# Editing an antibody Fv against a Butyrivibrio HTH protein

How does an antibody grip a largely helical surface where lysines and arginines crowd beside acidic residues and a small hydrophobic patch? Charged groups offer salt bridges, but stripping away their water is costly. This is the problem posed by the target, an HTH domain-containing protein from Butyrivibrio.

Target sequence: MMIRSTDKAARLLCINEYLNTGKNINLQSLADDFGVSKRTIQRDMDEIKAFYANEIVREGKYRNVYFDKRTNSYRLD

Starting Fv: VH: EVKLLESGGGLVQPGGSLKLSCAASGFLFNQFTMNWVRQAPGKGLEWIGEINAESFLINYTPSLKDKFIISRDNAKNTLYLQMIKVRSEDTALYYCVRQDFVRHILDSWGQGTLVTVSA VL: QAVVTQESALTTSPGETVTLTCRSSTGAITDEHYPNWVQEKPDHLFTGLIGGTSNRAPGVPARFSGSLIGDKAALTITGAQTEDEAIYFCALLGDDYDVFGGGTKLTVL

Folding the sequences together gives this model.
């Protein structure tokens, strides 16, 4: 299932859904799935990271998007 | 205060190699994508490439891909640009640039290091 | 490759509102290009002002604002000041690589 590069909002929602369901996020796999470059997926991850950083300040919760070198993927803890 | 200080420029003969450095301070260097940009005499700005915080994603302007190697050493807060087989058109000021990932701004620039390619 | 085009020069006066524009050869500029505005002062002193269309860097005066106008990105200076005399570069952060415009020389008389 491919999402066009012009569908950034849908792409961010899908990536966030993957993170919340405990899936490991690999940049190349996401780039292939969405039909965009890894650079574009990296920028998406940066935006989601910033969203959760702002959630921590506002809500007092500690959920962080990080890169797990062991699994070579992004995770939400 | 964010500071970026480029070094390693100088006079180099065509076909030579040169490695530029950028010393970073005043921010958590290991959390930021870093960029190289150059400006030839009397010309505009040309993006060379970028390297993400973890060094696993490196991108270049396509026409420059085989001319440069970007790397970083996060323990030393240093960004590098290796120049390969330089030509006269590589004469330029070379700038180290930080990319703010929250706002997507090329926000902090060094003062540049001059590379002059001359026979 | 995309060509990014800007006005070569603009002149304004202190207190006036001036708008600089940025156009892409590949089509309309959108938020997915993350339009950036970078200020160059003498001698080669560069400062990023705005990115992601309208996000101001910390410490940038509120008189600088960014927007999309039709197919173009725009930098508006509301109440220009003499220290705003500079060269302003537009940059588009593309899917694969970034492209800078040629720069607009802003003169404040």
């Amino acid at each position: 299932m491919m999402i066009r590069s012009t569908d950034k909002a849908a792409r961010l929602l899908c990536i966030n859904e993957y993170l919340n369901t405990g899936k490991n996020i690999n940049l190349q796999s996401l780039a292939d799935d969405f039909g965009v470059s890894k650079r574009t997926i990296q920028r998406d991850m940066d935006e989601i990271k910033a969203f959760y950083a702002n959630e921590i300040v506002r809500e007092g919760k500690y959920r962080n998007v990080y890169f797990d070198k062991r699994t070579n993927s992004y995770r939400l803890d | 205060e964010v500071k970026l200080l480029e070094s390693g420029g100088g006079l180099v003969q065509p076909g030579g190699s040169l490695k530029l450095s950028c010393a970073a301070s005043g921010f958590l260097f290991n959390q930021f994508t870093m960029n190289w940009v150059r400006q030839a005499p009397g010309k505009g700005l040309e993006w060379i490439g970028e390297i993400n915080a973890e060094s696993f994603l490196i991108n270049y302007t396509p026409s420059l891909k085989d001319k440069f190697i970007i790397s970083r050493d996060n323990a030393k807060n240093t960004l590098y640009l290796q120049m390969i087989k330089v030509r006269s058109e590589d004469t330029a000021l070379y700038y180290c640039v930080r990319q703010d990932f929250v706002r997507h701004i090329l926000d902090s620039w060094g003062q540049g290091t001059l590379v002059t390619v001359s026979a | 490759q995309a060509v990014v085009t800007q006005e070569s020069a603009l002149t304004t006066s202190p207190g006036e509102t001036v708008t600089l524009t940025c156009r892409s050869s590949t089509g309309a500029i959108t938020d997915e290009h993350y339009p950036n505005w970078v200020q160059e002062k003498p001698d080669h002193l560069f400062t990023g002002l705005i990115g992601g269309t309208s996000n101001r860097a910390p410490g940038v005066p509120a008189r600088f604002s960014g927007s999309l106008i039709g197919d173009k990105a725009a930098l508006t200076i509301t109440g220009a000041q003499t220290e705003d005399e500079a060269i302003y570069f537009c940059a588009l952060l593309g899917d694969d690589y970034d492209v800078f415009g040629g720069g607009t020389k802003l003169t404040v008389l």

All structures and binding outcomes here are computed estimates, not measurements. Numbering runs sequentially along each chain, and each variant is built on and compared with the current lead, the best design so far.

## VL G94L/D96F

Problem: Is VL G94L/D96F likely to hurt the interaction?

Solution: No, predicted binding stays about the same, and the edits are not kept. VL position 94 hydrogen-bonds to target R39 and R43 through its backbone, which leucine preserves. VL F96 gains packing against target S37, while VL D95 loses a hydrogen bond there.

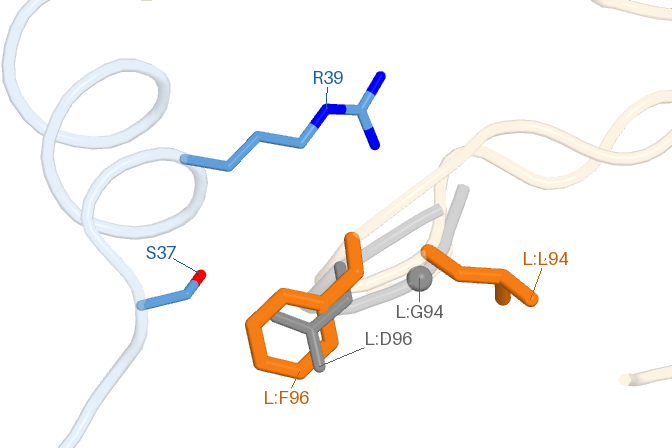
VL G94L/D96F near target S37 and R39, with old side chains gray, new ones orange and target residues blue. Each close-up shows one of several predicted models, with close polar atoms joined by dashes; some don't hold up in repeat predictions, and the text doesn't count them.

## VH N52D and VL D98Y

Problem: With VH N52D and VL D98Y, is binding tightened or loosened?

Solution: Loosened, the prediction suggests. In the current lead, VH N52 hydrogen-bonds to target Q42, and VL D98 forms a salt bridge with target R39. Tyrosine cannot supply that charge, but the variant has no reliable pose, and neither edit can be singled out.

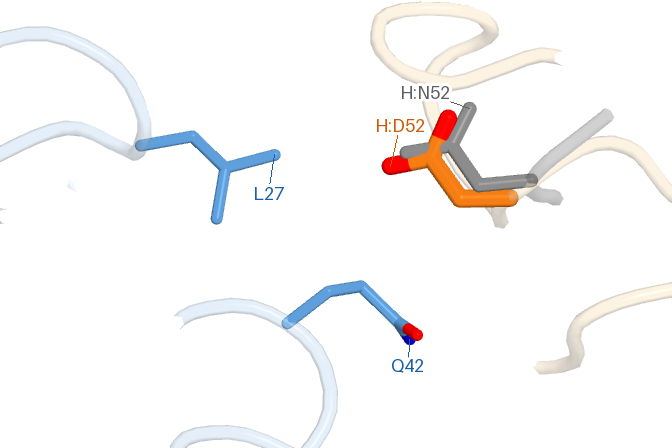
VH N52D near target L27 and Q42.

## VL L93I/D98E

Problem: How does VL L93I/D98E compare with the current lead in affinity?

Solution: It is predicted to fall short. VL L93 only grazes target R39 and R43, whereas VL D98 pairs with R39. Glutamate's extra length may suit that bridge poorly, though paired edits and an uncertain pose leave this open.

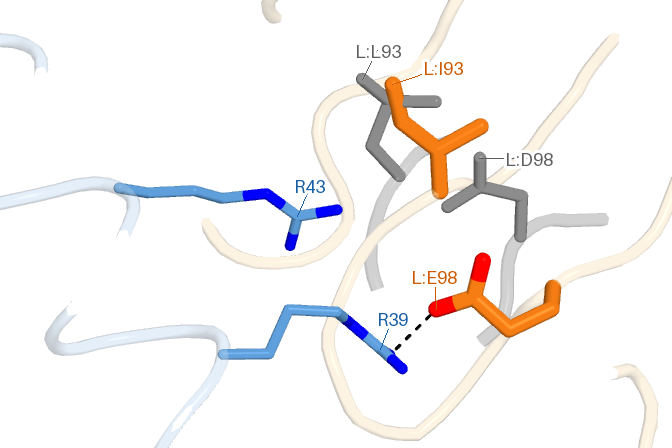
VL L93I/D98E near target R39 and R43.

## VH E50S

Problem: Is VH E50S likely to harm the interaction?

Solution: No, it is expected to help, and this variant becomes the current lead. In CDR-H2, a salt bridge to target R39 gives way to a hydrogen bond. VH L57 gains packing on target R39, and VH H104 on target R43, although VH W47 and VL D95 lose contacts. The smaller serine may leave the arginine more room while still offering a polar partner.

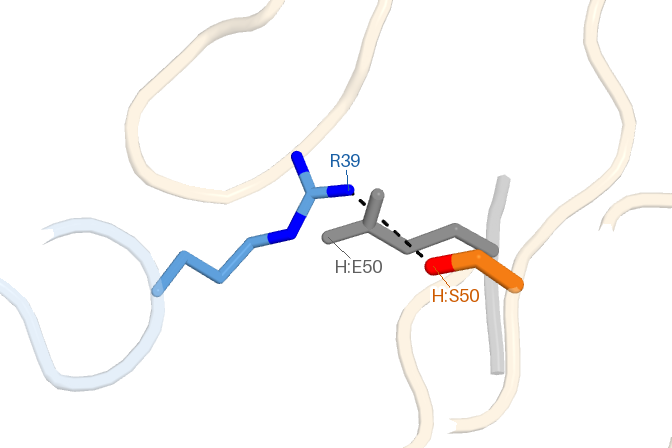
VH E50S beside target R39.

## VH H104R and VL E32Q

Problem: Do VH H104R and VL E32Q tighten or loosen binding?

Solution: They loosen it greatly, as modelled. VH H104 rests against target R43 and hydrogen-bonds to target E47, while VL E32 forms a salt bridge with target R11. Adding positive charge and removing negative charge may be costly near these arginines, but no dependable pose confirms it.

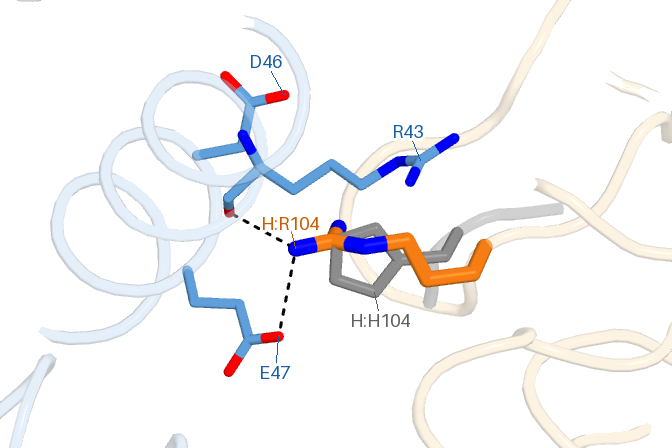
VH H104R near target R43, D46 and E47.

## VH L57D

Problem: How does the affinity of VH L57D compare with the current lead's?

Solution: Its computed affinity falls far short. Leucine packs against target K38, R39 and Q42, which aspartate hardly reaches, and a new salt bridge from VL D98 to target R43 does not compensate. The carbon stems of those three residues apparently favor a hydrophobic neighbor over a negative charge.

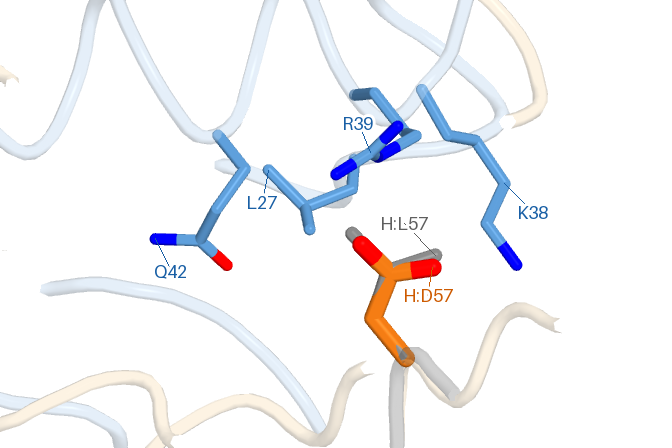
VH L57D among target L27, K38, R39 and Q42.

## VH L57P and VL Y34L

Problem: Are VH L57P and VL Y34L likely to hurt the interaction?

Solution: Yes, predicted binding suffers badly. Proline replaces the well-packed VH leucine, and VL Y34 gives up the hydroxyl that bonds to target K8 and E47 and the ring that lies against target R43. Either loss could matter, and the new pose is unresolved.

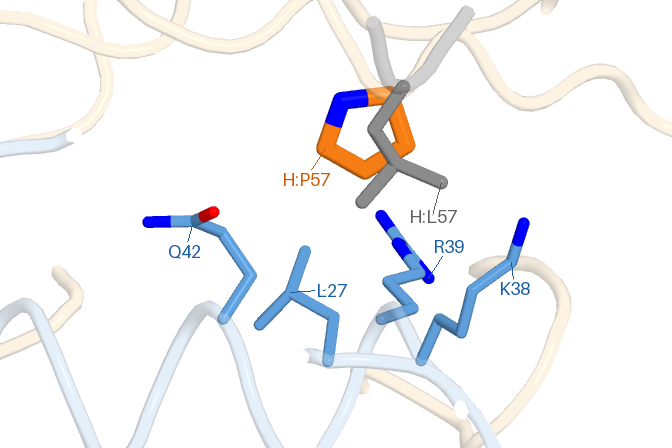
VH L57P among target L27, K38, R39 and Q42.

## VL I29V/D95E

Problem: With VL I29V/D95E, is binding tightened or loosened?

Solution: Loosened, by the look of the prediction. VL position 29 has no lasting target contact either way, and VL position 95 trades packing on target S37 for a backbone hydrogen bond. Packing is lost at target Y74 and R43 and regained at R39, leaving no clear single cause.

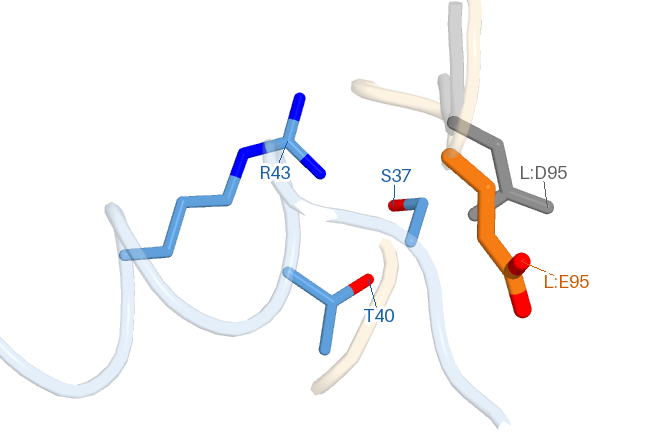
VL D95E near target S37, T40 and R43.

## VH L57D/H104R

Problem: How does VH L57D/H104R measure up to the current lead?

Solution: It falls far short in predicted affinity. The edits replace residues that pack along target K38, R39, Q42, R43 and E47, and no trustworthy pose emerges. VH L57D is already very costly alone, so the arginine's share is unknown.

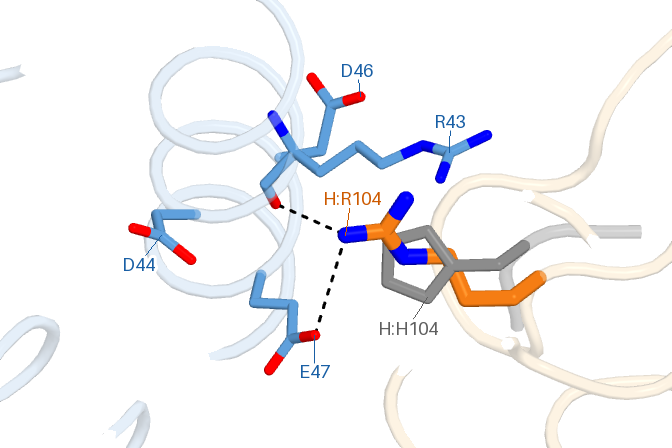
VH H104R near target R43, D44, D46 and E47.

## VL E32T

Problem: Is VL E32T likely to weaken the interaction?

Solution: No, modelled binding is about the same, and the current lead stays. Threonine loses the packing on target K8 and the salt bridge to target R11, suggesting that these CDR-L1 contacts add little overall.

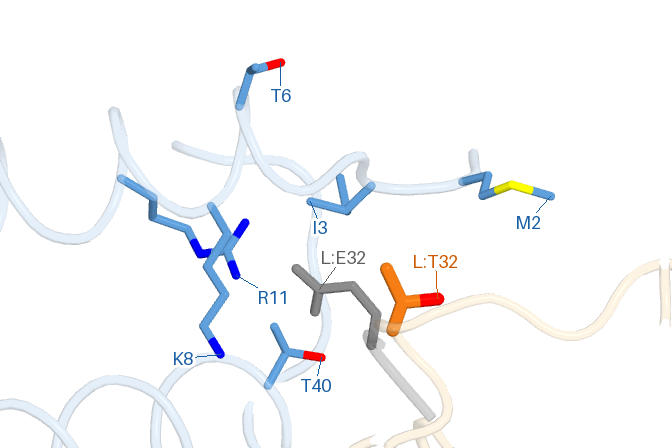
VL E32T near target T6, K8 and R11.

## VH Q31L/F101P

Problem: Does VH Q31L/F101P tighten or loosen binding?

Solution: It tightens predicted binding, and both edits join the current lead. VH position 31 makes no steady contact before or after. In CDR-H3, proline keeps phenylalanine's packing on target D46 but not A50, while VH E54 gains a hydrogen bond and packing with target Y74. Proline may stiffen the loop usefully, but neither edit is tested alone.

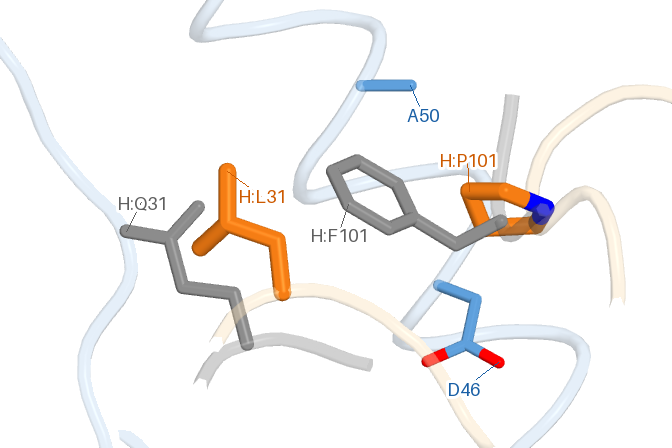
VH Q31L/F101P with target D46 and A50.

## VH V102Y/H104K

Problem: How does VH V102Y/H104K compare with the current lead?

Solution: It matches closely in computed affinity and is not kept. Where valine only brushes the surface, tyrosine packs on target E47, A50 and F51 and bonds to the backbone. Lysine forms a salt bridge with target E47 but sits near target K8. That repulsion, with lost VL contacts to target K8 and R11, may cancel the gains.

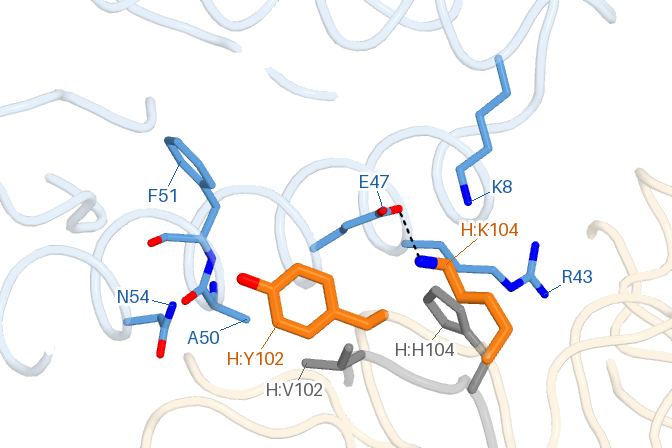
VH V102Y/H104K near target K8, R43, E47, A50 and F51.

## VH E54D/F56N

Problem: Is VH E54D/F56N likely to hurt the interaction?

Solution: No, it is predicted to help, and this variant becomes the current lead. Aspartate keeps the salt bridge to target K49 and the hydrogen bond to target Y74. Asparagine exchanges phenylalanine's packing on target L27, F67 and Y74 for a hydrogen bond to Y74. Smaller side chains may let the loops settle closer, since VH L57 now reaches target L27 and VH T33 bonds to target Q42 and D46.

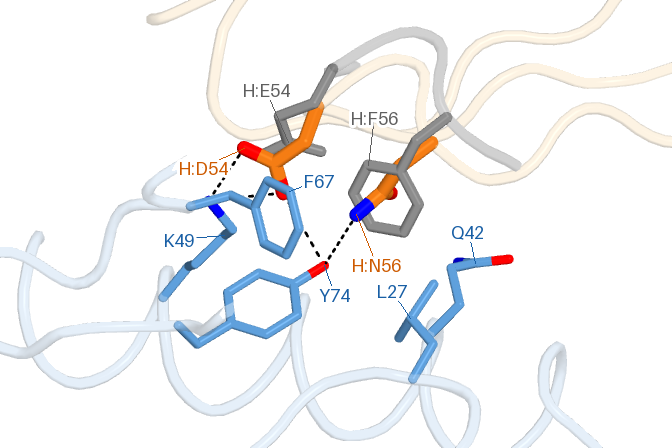
VH E54D/F56N near target L27, Q42, K49, F67 and Y74.

## VH L31Q/H104Y

Problem: With VH L31Q/H104Y, is binding tightened or loosened?

Solution: Loosened, according to the prediction. Tyrosine bonds to target D46 in place of histidine's partners, target K8 and E47, and VH T33 loses its hydrogen bonds. The larger ring may disrupt this network, though reverting the lightly touching VH L31 could also contribute.

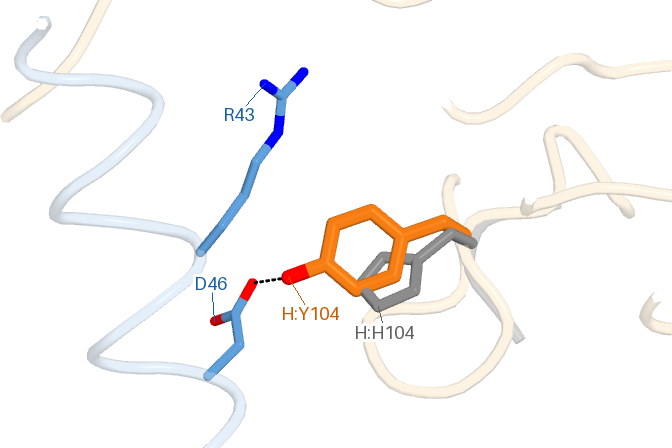
VH H104Y near target R43 and D46, with the old binder laid onto the new pose.

## VH D54E

Problem: How does VH D54E compare with the current lead in affinity?

Solution: It is expected to fall short. Glutamate still contacts target K49, F67 and Y74, but VH T33, P101 and H104 lose contacts with target D46, A50 and K8, respectively. The extra methylene seems to disturb the wider fit, supporting aspartate alongside VH N56.

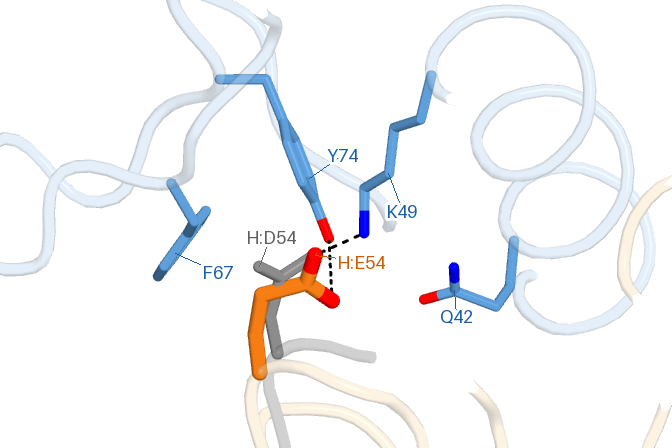
VH D54E near target Q42, K49, F67 and Y74.

## VH Q31L/E50S/E54D/F56N/F101P

The best design overall carries these VH edits and an unchanged VL. Its interface is confidently modelled, and its predicted binding is far better than the starting design's.

Final sequence: VH: EVKLLESGGGLVQPGGSLKLSCAASGFLFNLFTMNWVRQAPGKGLEWIGSINADSNLINYTPSLKDKFIISRDNAKNTLYLQMIKVRSEDTALYYCVRQDPVRHILDSWGQGTLVTVSA VL: QAVVTQESALTTSPGETVTLTCRSSTGAITDEHYPNWVQEKPDHLFTGLIGGTSNRAPGVPARFSGSLIGDKAALTITGAQTEDEAIYFCALLGDDYDVFGGGTKLTVL

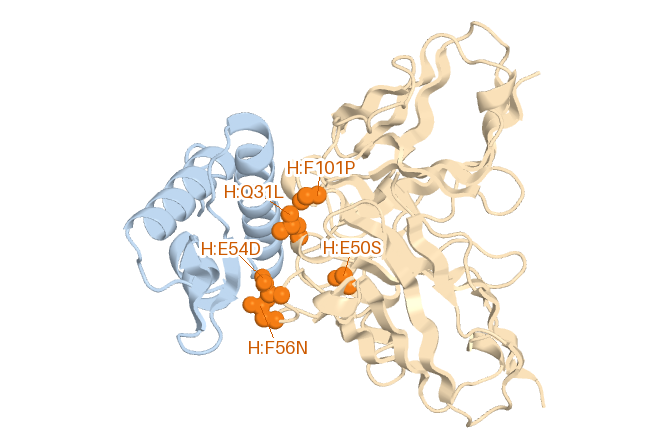
The whole final complex, with the target pale blue, the binder pale orange and side chains that differ from the start as orange spheres.

## What this target wants

The predictions favor surrounding target R39 with a small polar serine at VH 50, hydrophobic leucine at VH 57 and, probably, aspartate at VL 98. Target K49 and Y74 are best met by a short acid at VH 54, accompanied here by asparagine at VH 56. Around target D46 and E47, the favored design uses VH T33 and H104 for hydrogen bonds and VH P101 for packing.

The predictions argue against aspartate at VH 57 and against lengthening the acid at VH 54. Less certainly, because the edits come in pairs, they disfavor proline at VH 57, arginine or tyrosine at VH 104, and replacing VL Y34 or D98. On this highly charged surface, close fit appears to count for more than extra salt bridges.